# Substitutions in a minibinder against a bacterial family 5 glycoside hydrolase

The surface that the binder covered on this glycoside hydrolase was built mostly from loops, with aromatic side chains set among charged and polar ones. The 86-residue minibinder lay across it with its second and third helices and the loop between them.

Target sequence: MRRQIQILLTALLVVLAGGSSMQAWQTAVSIEGDRFLIDGRPTYEGRAPKALGRLMNARMVNATFDDENPATRPEGLDPEVNAARFITAMDEYRAQGILAFTLNLQGGYPGYEGAINSAFEPDGSLKPAYIRRVARVIEAADAKGMVIILGLFYQRQDQILTDEDAVRAATRNAAEWIAQKGYTNVVIEIANEYRHGGFDHPLLKSDAGQIELIELARSVHPKLLVSTSGMGNARFAPMLCEAADFILLHGNGTEPEDYAERIAEVAHYGKPTVFNEDWCFSDDSRGVADAPAKATAAFEHGASWGIMNQIRNQQWPFIFGIGKSDEGQNAKEDFAAYKTLRTLVGMP

Starting binder sequence: MFSAEDQVEIFKEILELLDDYFDKNGIEDRSALMMAKDFVFDVEEGDDMDEEDRLKWFLNLLKRLYGIAEKYGLLDEFLEIVEKYR

The two are predicted to dock like this:
Amino acid sequence: MRRQIQILLTALLVVLAGGSSMQAWQTAVSIEGDRFLIDGRPTYEGRAPKALGRLMNARMVNATFDDENPATRPEGLDPEVNAARFITAMDEYRAQGILAFTLNLQGGYPGYEGAINSAFEPDGSLKPAYIRRVARVIEAADAKGMVIILGLFYQRQDQILTDEDAVRAATRNAAEWIAQKGYTNVVIEIANEYRHGGFDHPLLKSDAGQIELIELARSVHPKLLVSTSGMGNARFAPMLCEAADFILLHGNGTEPEDYAERIAEVAHYGKPTVFNEDWCFSDDSRGVADAPAKATAAFEHGASWGIMNQIRNQQWPFIFGIGKSDEGQNAKEDFAAYKTLRTLVGMP
Amino acid sequence: MFSAEDQVEIFKEILELLDDYFDKNGIEDRSALMMAKDFVFDVEEGDDMDEEDRLKWFLNLLKRLYGIAEKYGLLDEFLEIVEKYR
């Protein structure tokens, strides 16, 4: 009786002290060698043998889109309704074997034309409404066994940050936010194509600067998996291959026959290789759809592949969900790309 | 063969030709045109891409734009633009 009362009081105190976040999250991403694990098991376990440990993904940076510039803000934009449409579509992507989405805290199309699309205030603090919208998407992905590749900085949007100390503060604040929320399904892309001339801050535009920011994020959140991405030519700097937890490539403009060489250039680092951006052509003027061939080339040579639909997902009004083969050429290409991914990874 | 400046100017002229045609004919799907616009933006912003990779990117996009021009009967206009820079 006395021991049973002590056990019951201890169990009650543990429940009360355990807080709200201890059992909330269902999806934990990690890396073992060149493989991604979800909840301690290699991804695609029991599927196609070549898919083991891959992270097939889709670029959905406009799922959290906002534009604070009234001159460029799309008519009828409601950022919360837009994010809700993407969340509703997540099951369609998961059914094709997609395990990850790229989101951004800044920018993306149509962010080049003077839009103000940033989760950061000029001092690097997080905008509450923006980050709450990002949280909704991350939490929906967690519930579905899916990972978020969270990009922090985008060309032509980093100018919102006052100086390089604000860039450092933004990096620290994002990593601290992930840690405080207890998210286990988020990995970081520090900057989109960091050597892009559209970045203003020198800290973002150099290998050394990117390494500093990767290390800063880790110092704040030691379990956080952190990378960045180079230019759209599917190349990655050796110093960053050593510093990053996984390798992010962009395959824009890369022909299917070149993927083997690009992947081989980074394979010896023993880290996962992920394409998290690659074009989905909406007008195949050569009479051949490219996205299936690109997905196949990347997969067959040991990489994960991620689709970017330049029309549906990148042009307002954004369209989420898998394209239908009878909805025009762009939707047909989208359909073919996801069908190819489903086949490559061995989804039922 | 084509300098980075020539690559940009070629694409700007082709984009003007094709955007005008697509506007007049109600053609909404402009993915290849958007990729050429992205190329122009990246080069004008001073990207740090290897020059050989950039040329290959340019030629691959040019091939797609050629196919579009052929599809819509604009090949003579397309070739006239490209020949200015040879």
């Amino acid at each position: 009786m006395r021991r049973q009362i002590q056990i019951l009081l201890t169990a009650l105190l543990v429940v009360l002290a355990g807080g709200s976040s201890m059992q909330a999250w269902q999806t934990a991403v990690s890396i073992e060698g060149d493989r991604f694990l979800i909840d301690g098991r290699p991804t695609y376990e029991g599927r196609a043998p070549k898919a083991l440990g891959r992270l097939m993904n889709a670029r959905m940076v406009n799922a959290t889109f906002d534009d604070e510039n009234p001159a460029t803000r799309p008519e009828g934009l409601d950022p919360e309704v837009n994010a809700a449409r993407f969340i509703t579509a997540m099951d369609e992507y998961r059914a094709q074997g997609i395990l990850a989405f790229t989101l951004n805290l800044q920018g993306g199309y149509p962010g080049y034309e003077g839009a103000i699309n940033s989760a950061f205030e000029p001092d690097g603090s997080l905008k509450p409404a923006y980050i709450r919208r990002v949280a909704r998407v991350i939490e929906a992905a967690d519930a579905k066994g899916m990972v978020i590749i969270l990009g922090l900085f985008y060309q032509r949007q980093d100018q919102i940050l006052t100086d390089e100390d604000a860039v450092r503060a933004a990096t620290r604040n994002a990593a601290e936010w992930i840690a405080q929320k207890g998210y286990t399904n988020v990995v970081i892309e520090i900057a989109n194509e960091y050597r892009h001339g559209g970045f203003d801050h020198p800290l973002l535009k150099s290998d050394a600067g990117q390494i500093e920011l990767i290390e800063l994020a880790r110092s704040v959140h030691p379990k956080l998996l952190v990378s960045t991405s180079g230019m759209g030519n599917a190349r990655f700097a050796p110093m960053l291959c050593e510093a990053a937890d996984f390798i992010l490539l962009h395959g824009n403009g890369t022909e299917p026959e070149d993927y083997a060489e690009r992947i081989a250039e980074v394979a010896h680092y023993g880290k996962p290789t992920v394409f998290n951006e690659d074009w989905c052509f909406s007008d195949d003027s050569r009479g051949v759809a490219d996205a299936p061939a690109k997905a196949t080339a990347a997969f067959e040579h040991g990489a994960s592949w991620g689709i970017m639909n330049q029309i549906r997902n990148q042009q307002w009004p954004f369209i989420f969900g898998i394209g239908k083969s009878d909805e025009g050429q762009n939707a047909k290409e989208d359909f073919a790309a996801y069908k190819t991914l489903r086949t490559l990874v061995g989804m039922p | 063969m084509f300098s980075a400046e020539d690559q940009v100017e070629i694409f700007k002229e082709i984009l003007e030709l094709l955007d005008d045609y697509f506007d007049k004919n109600g053609i909404e799907d402009r993915s290849a045109l958007m990729m050429a616009k992205d190329f122009v933006f990246d080069v004008e912003e001073g990207d740090d891409m290897d020059e050989e990779d950039r040329l290959k990117w340019f030629l691959n996009l040019l091939k797609r734009l050629y196919g579009i021009a052929e599809k819509y009967g604009l090949l003579d206009e397309f070739l006239e633009i490209v020949e200015k820079y040879r």

Every structure and outcome here reflects a computed view of the interface, and none was measured in a laboratory. Each step modified the running best, initially the starting design. Below, residues numbered under 100 belong to the binder, and all others to the target.

## Step 1: Met35Ile, Arg64Asn and Ile68Ser

With Met35Ile, Arg64Asn and Ile68Ser, the variant was predicted to be a far weaker binder than the running best. Met35 had packed against target Trp279 and Phe281, Arg64 against Phe281 while pairing with Asp290, and Ile68 against Asp283. The shorter replacements may have left gaps, but no reliable pose emerged to show this.

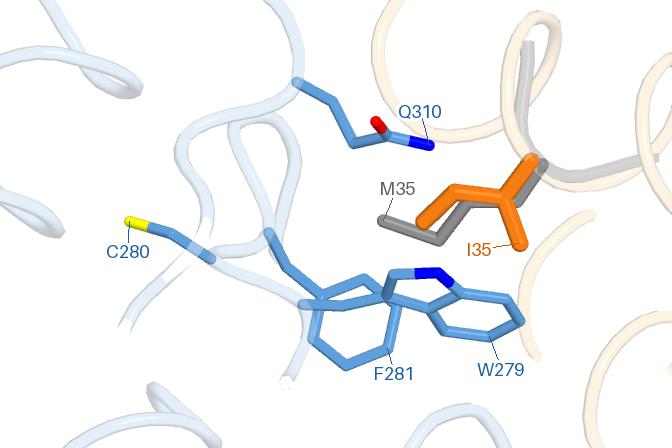
Met35Ile laid onto the earlier pose near Trp279 and Phe281, with the old side chain gray, the new one orange and target residues blue. Dashes in these pictures mark polar contacts in a single prediction; some don't hold up in repeat predictions, and the text doesn't count them.

## Step 2: Asp42Asn

Asp42Asn hurt predicted binding. It removed a negative charge near target Glu193, and the new amide packed on His196 and hydrogen-bonded to the Gly197 backbone. However, the binder shifted, separating Phe41 from Tyr112 and Glu45 from His196. In this background, the rearrangement may have outweighed the local gain.

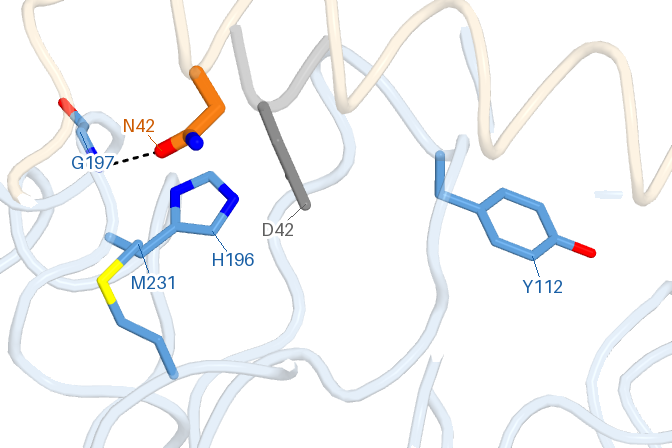
Asp42Asn with target His196 and Gly197.

## Step 3: Phe41Ile, Glu45Leu and Arg64Asp

For Phe41Ile, Glu45Leu and Arg64Asp, predicted binding moved sharply downward. Phe41 had rested on target Tyr112, while Glu45 and Arg64 had formed salt bridges with Arg156 and Asp290. The variant could not be placed confidently. Leucine cannot form a salt bridge, and Asp64 might have repelled Asp290.

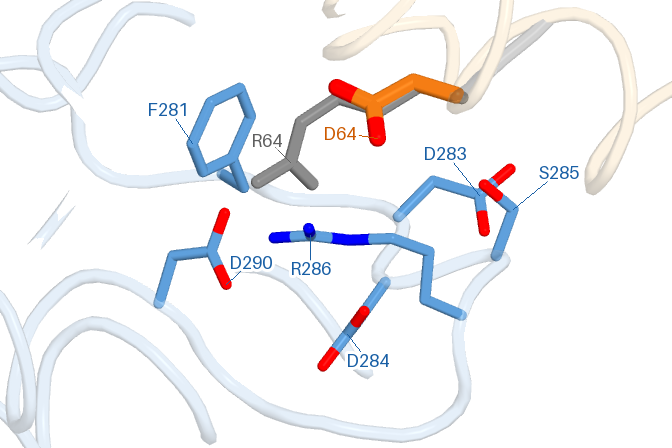
Arg64Asp laid onto the earlier pose near target Phe281, Arg286 and Asp290.

## Step 4: Asp42Asn and Met49Phe

With Asp42Asn and Met49Phe, the binder was predicted to hold the target much less firmly. Met49, in the connecting loop, had lain against target Gly232 and Asn233. No dependable pose was found. Since Asp42Asn alone had cost less, the rigid ring probably added to the loss.

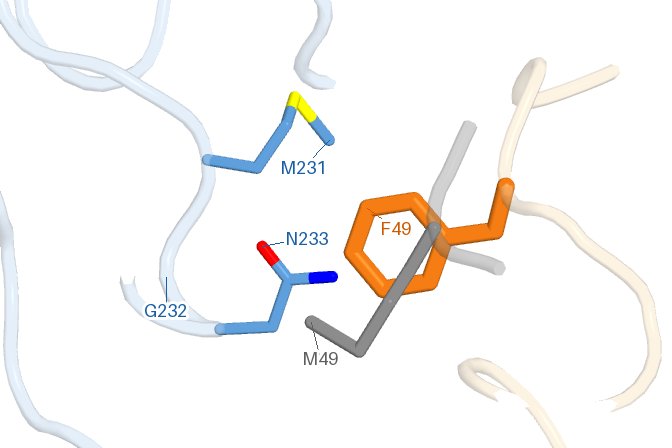
Met49Phe with target Met231, Gly232 and Asn233.

## Step 5: Phe41Glu, Asp48Tyr and Arg64Tyr

With Phe41Glu, Asp48Tyr and Arg64Tyr, computed affinity fell steeply. These substitutions removed the ring that met target Tyr112 and the charges that paired with Arg195 and Asp290. The binding position became uncertain, and the three effects could not be separated.

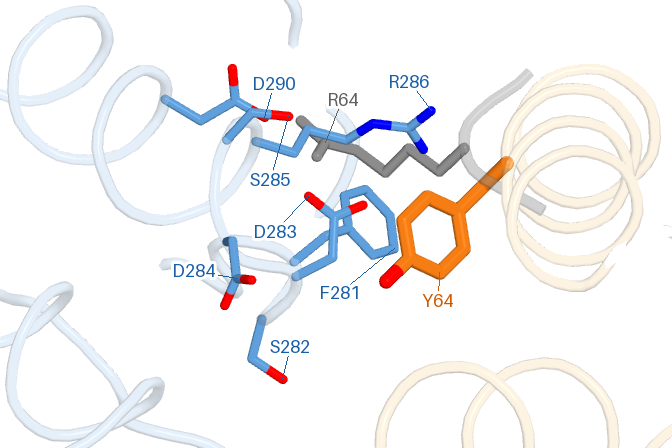
Arg64Tyr with target Phe281, Arg286 and Asp290.

## Step 6: Ser31Gly, Met49Leu and Arg64Asn

Ser31Gly, Met49Leu and Arg64Asn together were predicted to be highly detrimental to binding. Ser31 had hydrogen-bonded to target Ser282 and touched Ile311. Glycine lacks that hydroxyl and tends to loosen helices, while the other substitutions altered side chains facing Asn233 and Asp290. No convincing pose was available to distinguish these possible causes.

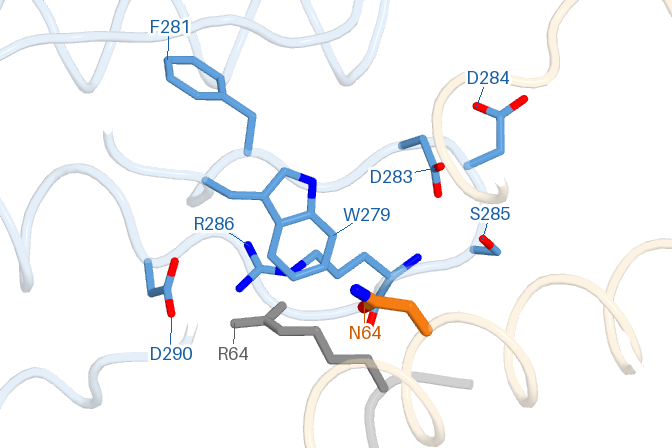
Arg64Asn with target Phe281, Arg286 and Asp290.

## Step 7: Asp38Glu, Asp42Asn and Arg64His

The Asp38Glu, Asp42Asn and Arg64His variant was predicted to be a stronger binder than the running best. Asp38 had hydrogen-bonded to target Gln310, whereas the longer Glu38 reached Arg156 for a salt bridge and His196 for a hydrogen bond. Asn42 bonded to His196 and the Gly197 backbone. His64 kept the packing on Phe281, giving up the Asp290 salt bridge but also the like charge beside Arg286.

Asp42Asn alone had lowered predicted binding, so its value may have depended on its partners. All three were carried forward.

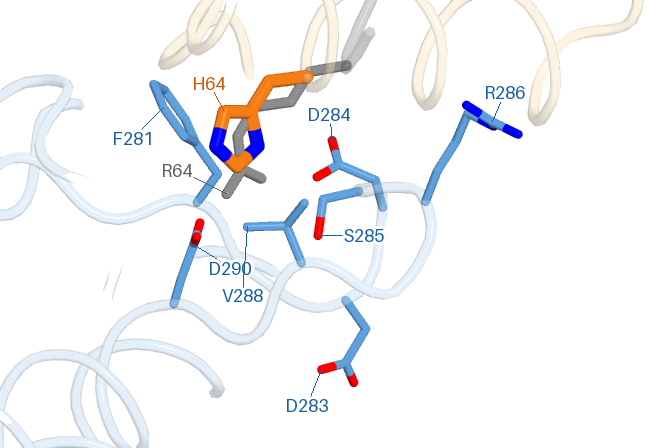
Arg64His with target Phe281, Arg286 and Asp290.

## Step 8: Asn42Lys and Glu45Asp

Asn42Lys with Glu45Asp was roughly neutral for predicted binding. Lys42 exchanged hydrogen bonds to target His196 and Gly197 for a salt bridge with Glu193. Glu45 had by then only packed on Gly197, while Asp45 also paired with Arg156 and touched His196 and Gly198. Gains and losses perhaps cancelled, and neither substitution was kept.

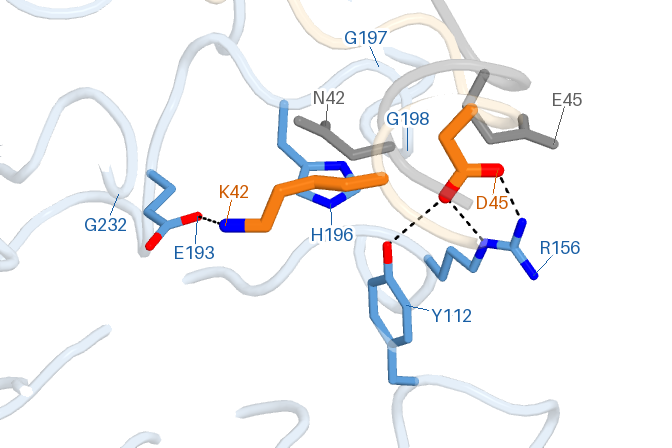
Asn42Lys and Glu45Asp with target Arg156, Glu193 and His196.

## Step 9: Gly46Thr and Asp47Glu

Gly46Thr and Asp47Glu sent predicted binding strongly downward, leaving no trustworthy pose. Both loop residues had only grazed target Gly197, and Asp47 also Arg195, so lost contacts explained little. The loop may have needed glycine's flexibility or lacked room for larger side chains.

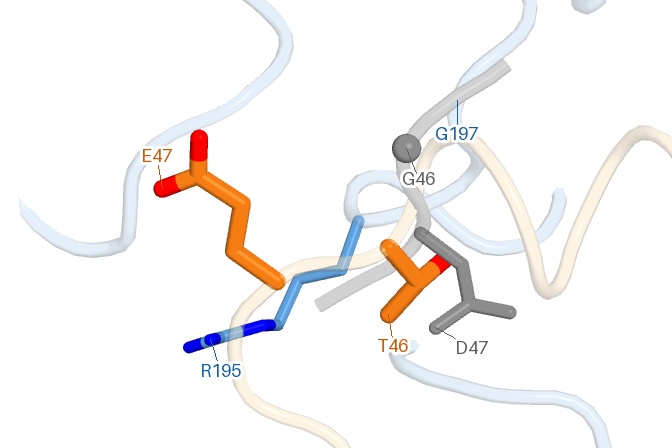
Gly46Thr and Asp47Glu with target Arg195 and Gly197.

## Step 10: Asp47Ala

With Asp47Ala, the binder was expected to hold the target more firmly. Like the aspartate, alanine only brushed the target, now including His196 and Met231. Elsewhere, Asn42 and Trp57 gained packing on Met231. A small, uncharged side chain may have let the surrounding residues settle closer. Ala47 joined the running best.

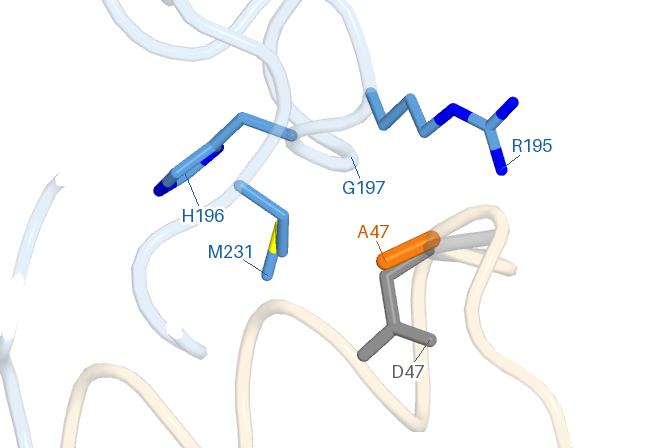
Asp47Ala with target Arg195, His196, Gly197 and Met231.

## Step 11: Asp53Phe, Leu61Ala and Glu70Ala

With Asp53Phe, Leu61Ala and Glu70Ala, predicted affinity dropped greatly. In the third helix, Asp53 had hydrogen-bonded to target Asn233 and paired with Arg235, whereas Phe53 only packed, against Met231 through Asn233 and Gly253. Ala61 lost the leucine's contact with Phe281, Ala70 lost the hydrogen bond to Ser285, and the pose shifted. The new packing apparently could not repay these losses.

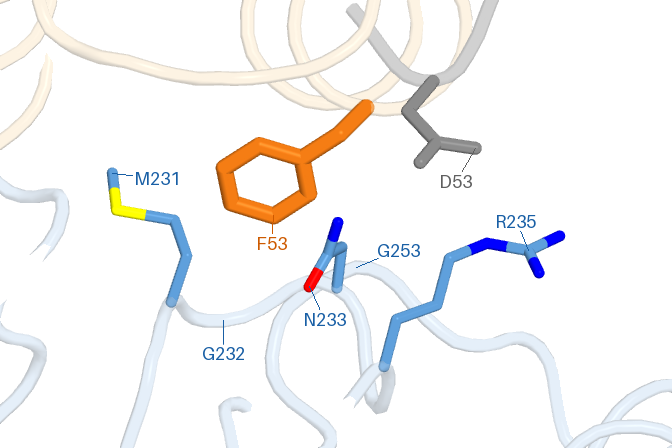
Asp53Phe with target Met231, Asn233 and Arg235.

## Step 12: Met35Glu and Asp53Glu

Met35Glu and Asp53Glu were, by prediction, severely detrimental to binding. Met35 had packed on target Asn252, Trp279 and Phe281, a largely aromatic patch where a charge would probably be costly. Glu53 kept its charge but may have been too long for Asn233 and Arg235. The pose was too uncertain to check either idea.

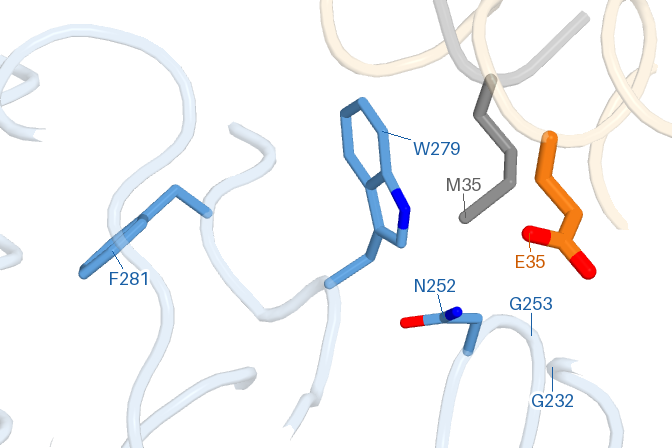
Met35Glu with target Asn252, Trp279 and Phe281.

## Step 13: Asp48Glu, Asp53Glu and Lys71Leu

The Asp48Glu, Asp53Glu and Lys71Leu variant was computed to be a much weaker binder than the running best. Asp48 had held target Arg195 through a salt bridge and a backbone hydrogen bond, and Asp53 had paired with Arg235, while Lys71 only skimmed Asp283. No settled pose resulted, hinting that length mattered as well as charge.

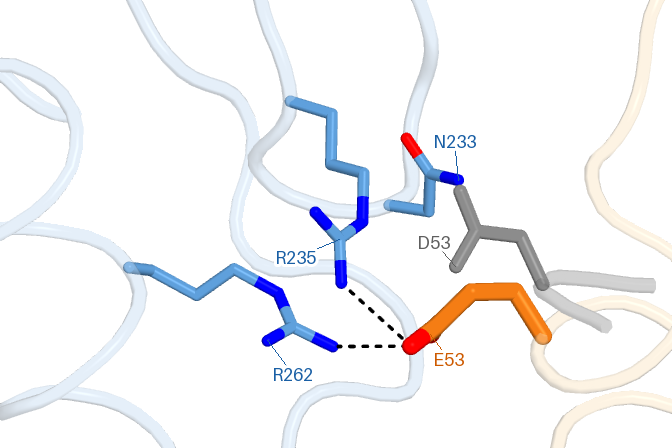
Asp53Glu with target Asn233, Arg235 and Arg262.

## Step 14: Asp29Ser

Asp29Ser left predicted binding about the same. Just before the second helix, Asp29 had hydrogen-bonded to target Ser282, whereas Ser29 bonded through its backbone to Asn330. Met35 gained packing on Gln310, while Met34 and Glu38 lost Trp279. The exchange appeared even, and Asp29 stayed.

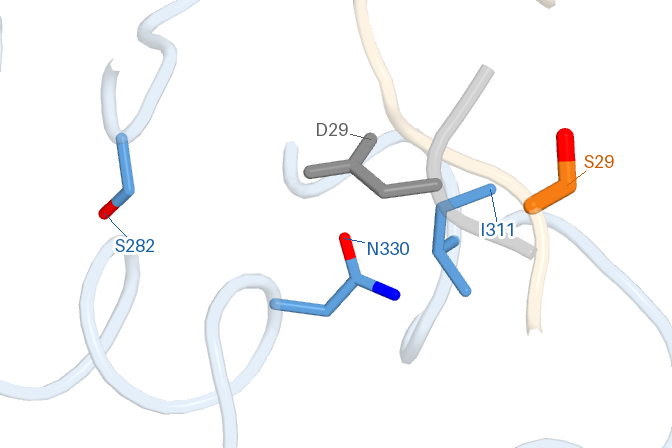
Asp29Ser with target Ser282, Ile311 and Asn330.

## Step 15: Trp57Met and Asn60Tyr

For Trp57Met and Asn60Tyr, predicted binding moved upward. Trp57 had packed on target Met231, whereas the flexible Met57 lay along Gly232, Asn233, Asn252 and Trp279. Asn60 had reached only Gly253 and Glu255. Tyr60 extended that packing to Trp279, Phe281 and Lys294, and hydrogen-bonded to Asp290, Lys294 and the Trp279 backbone.

A ring tipped with a hydroxyl suits such a mixed aromatic and charged surface, and the slimmer methionine may have made room for it. Neither was tested alone, and both were kept.

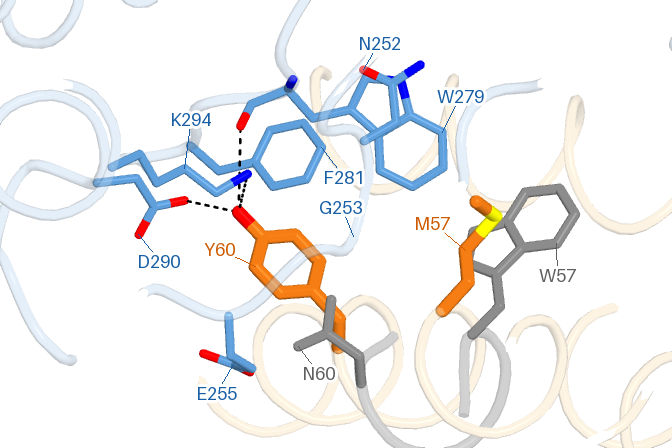
Asn60Tyr and Trp57Met with target Trp279, Phe281, Asp290 and Lys294.

## Step 16: Phe41Glu and His64Arg

With Phe41Glu and His64Arg, the binder was modelled to hold the target far less firmly, and its placement was unreliable. Phe41 had by then packed on target Arg156, His196 and Gly198. His64 had packed on Phe281 and hydrogen-bonded to Asp284, Arg286 and Asp290. Losing the phenyl ring, returning a positive charge beside Arg286, or both could have been responsible.

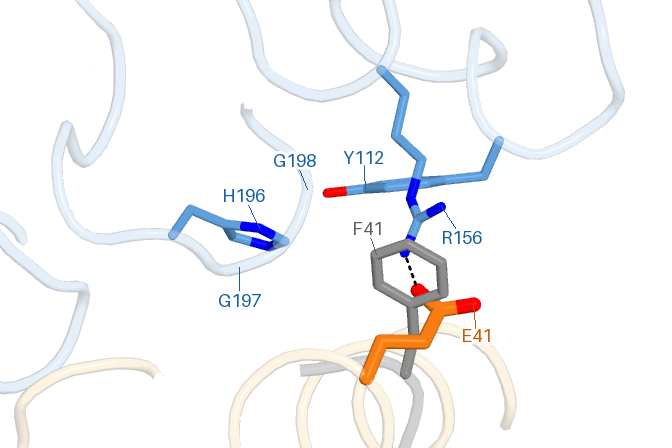
Phe41Glu with target Arg156, His196 and Gly198.

## Step 17: Asn42Arg and Asp53Ser

With Asn42Arg and Asp53Ser, expected affinity fell sharply, and no credible pose remained. Asn42 had bonded to target His196 and Gly197, and Asp53 had paired with Arg235 and Arg262. Serine could not replace those salt bridges. Arginine may have been too bulky, although positive charge at position 42 had been tolerated in step 8.

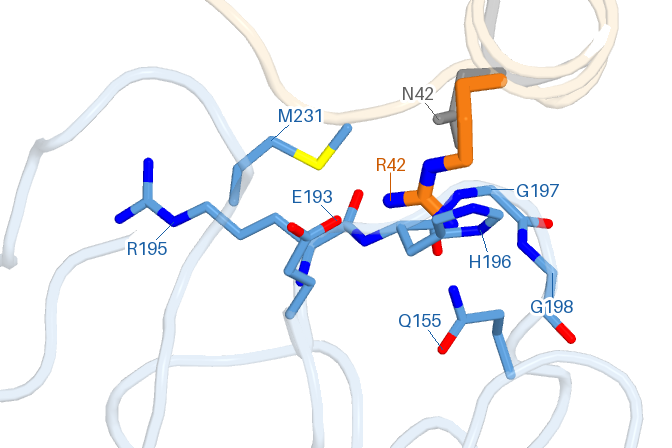
Asn42Arg laid onto the earlier pose near target Glu193, His196 and Gly197.

## The final design and what the target wanted

The best design came from step 15 and carried Asp38Glu, Asp42Asn, Asp47Ala, Trp57Met, Asn60Tyr and Arg64His. It was predicted to bind far better than the start, with a confidently modelled interface.

Final binder sequence: MFSAEDQVEIFKEILELLDDYFDKNGIEDRSALMMAKEFVFNVEEGADMDEEDRLKMFLYLLKHLYGIAEKYGLLDEFLEIVEKYR

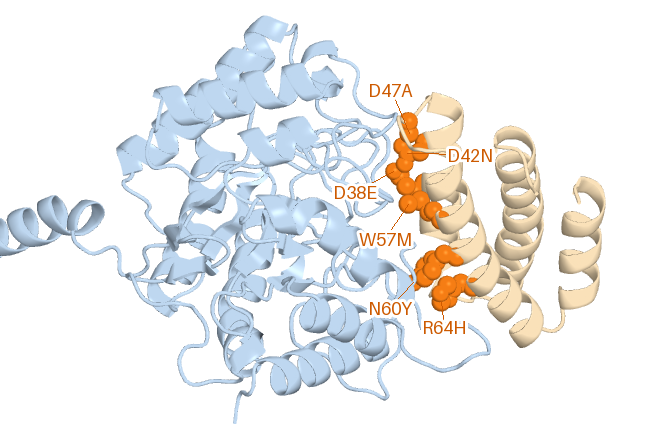
The final complex, with the target pale blue, the binder pale orange and side chains that differ from the start as orange spheres.

The predictions favored covering target Trp279 and Phe281 with hydrophobic and aromatic side chains: binder Met35, Met57, Tyr60, Leu61 and His64. Tyr60 and His64 also supplied hydrogen bonds to the charged rim. Around target His196, they favored a ring at position 41 and hydrogen-bonding groups at 38 and 42. Short acids at 48 and 53 suited target Arg195, Arg235 and Arg262, and a small, uncharged residue suited 47. Positions 29, 42 and 45 showed some latitude.

The predictions argued against charge at position 35, losing the ring at 41, enlarging 46 and 47, and replacing Met49, Asp48 or Asp53. These warnings came from combined substitutions, so they were less certain for any single position.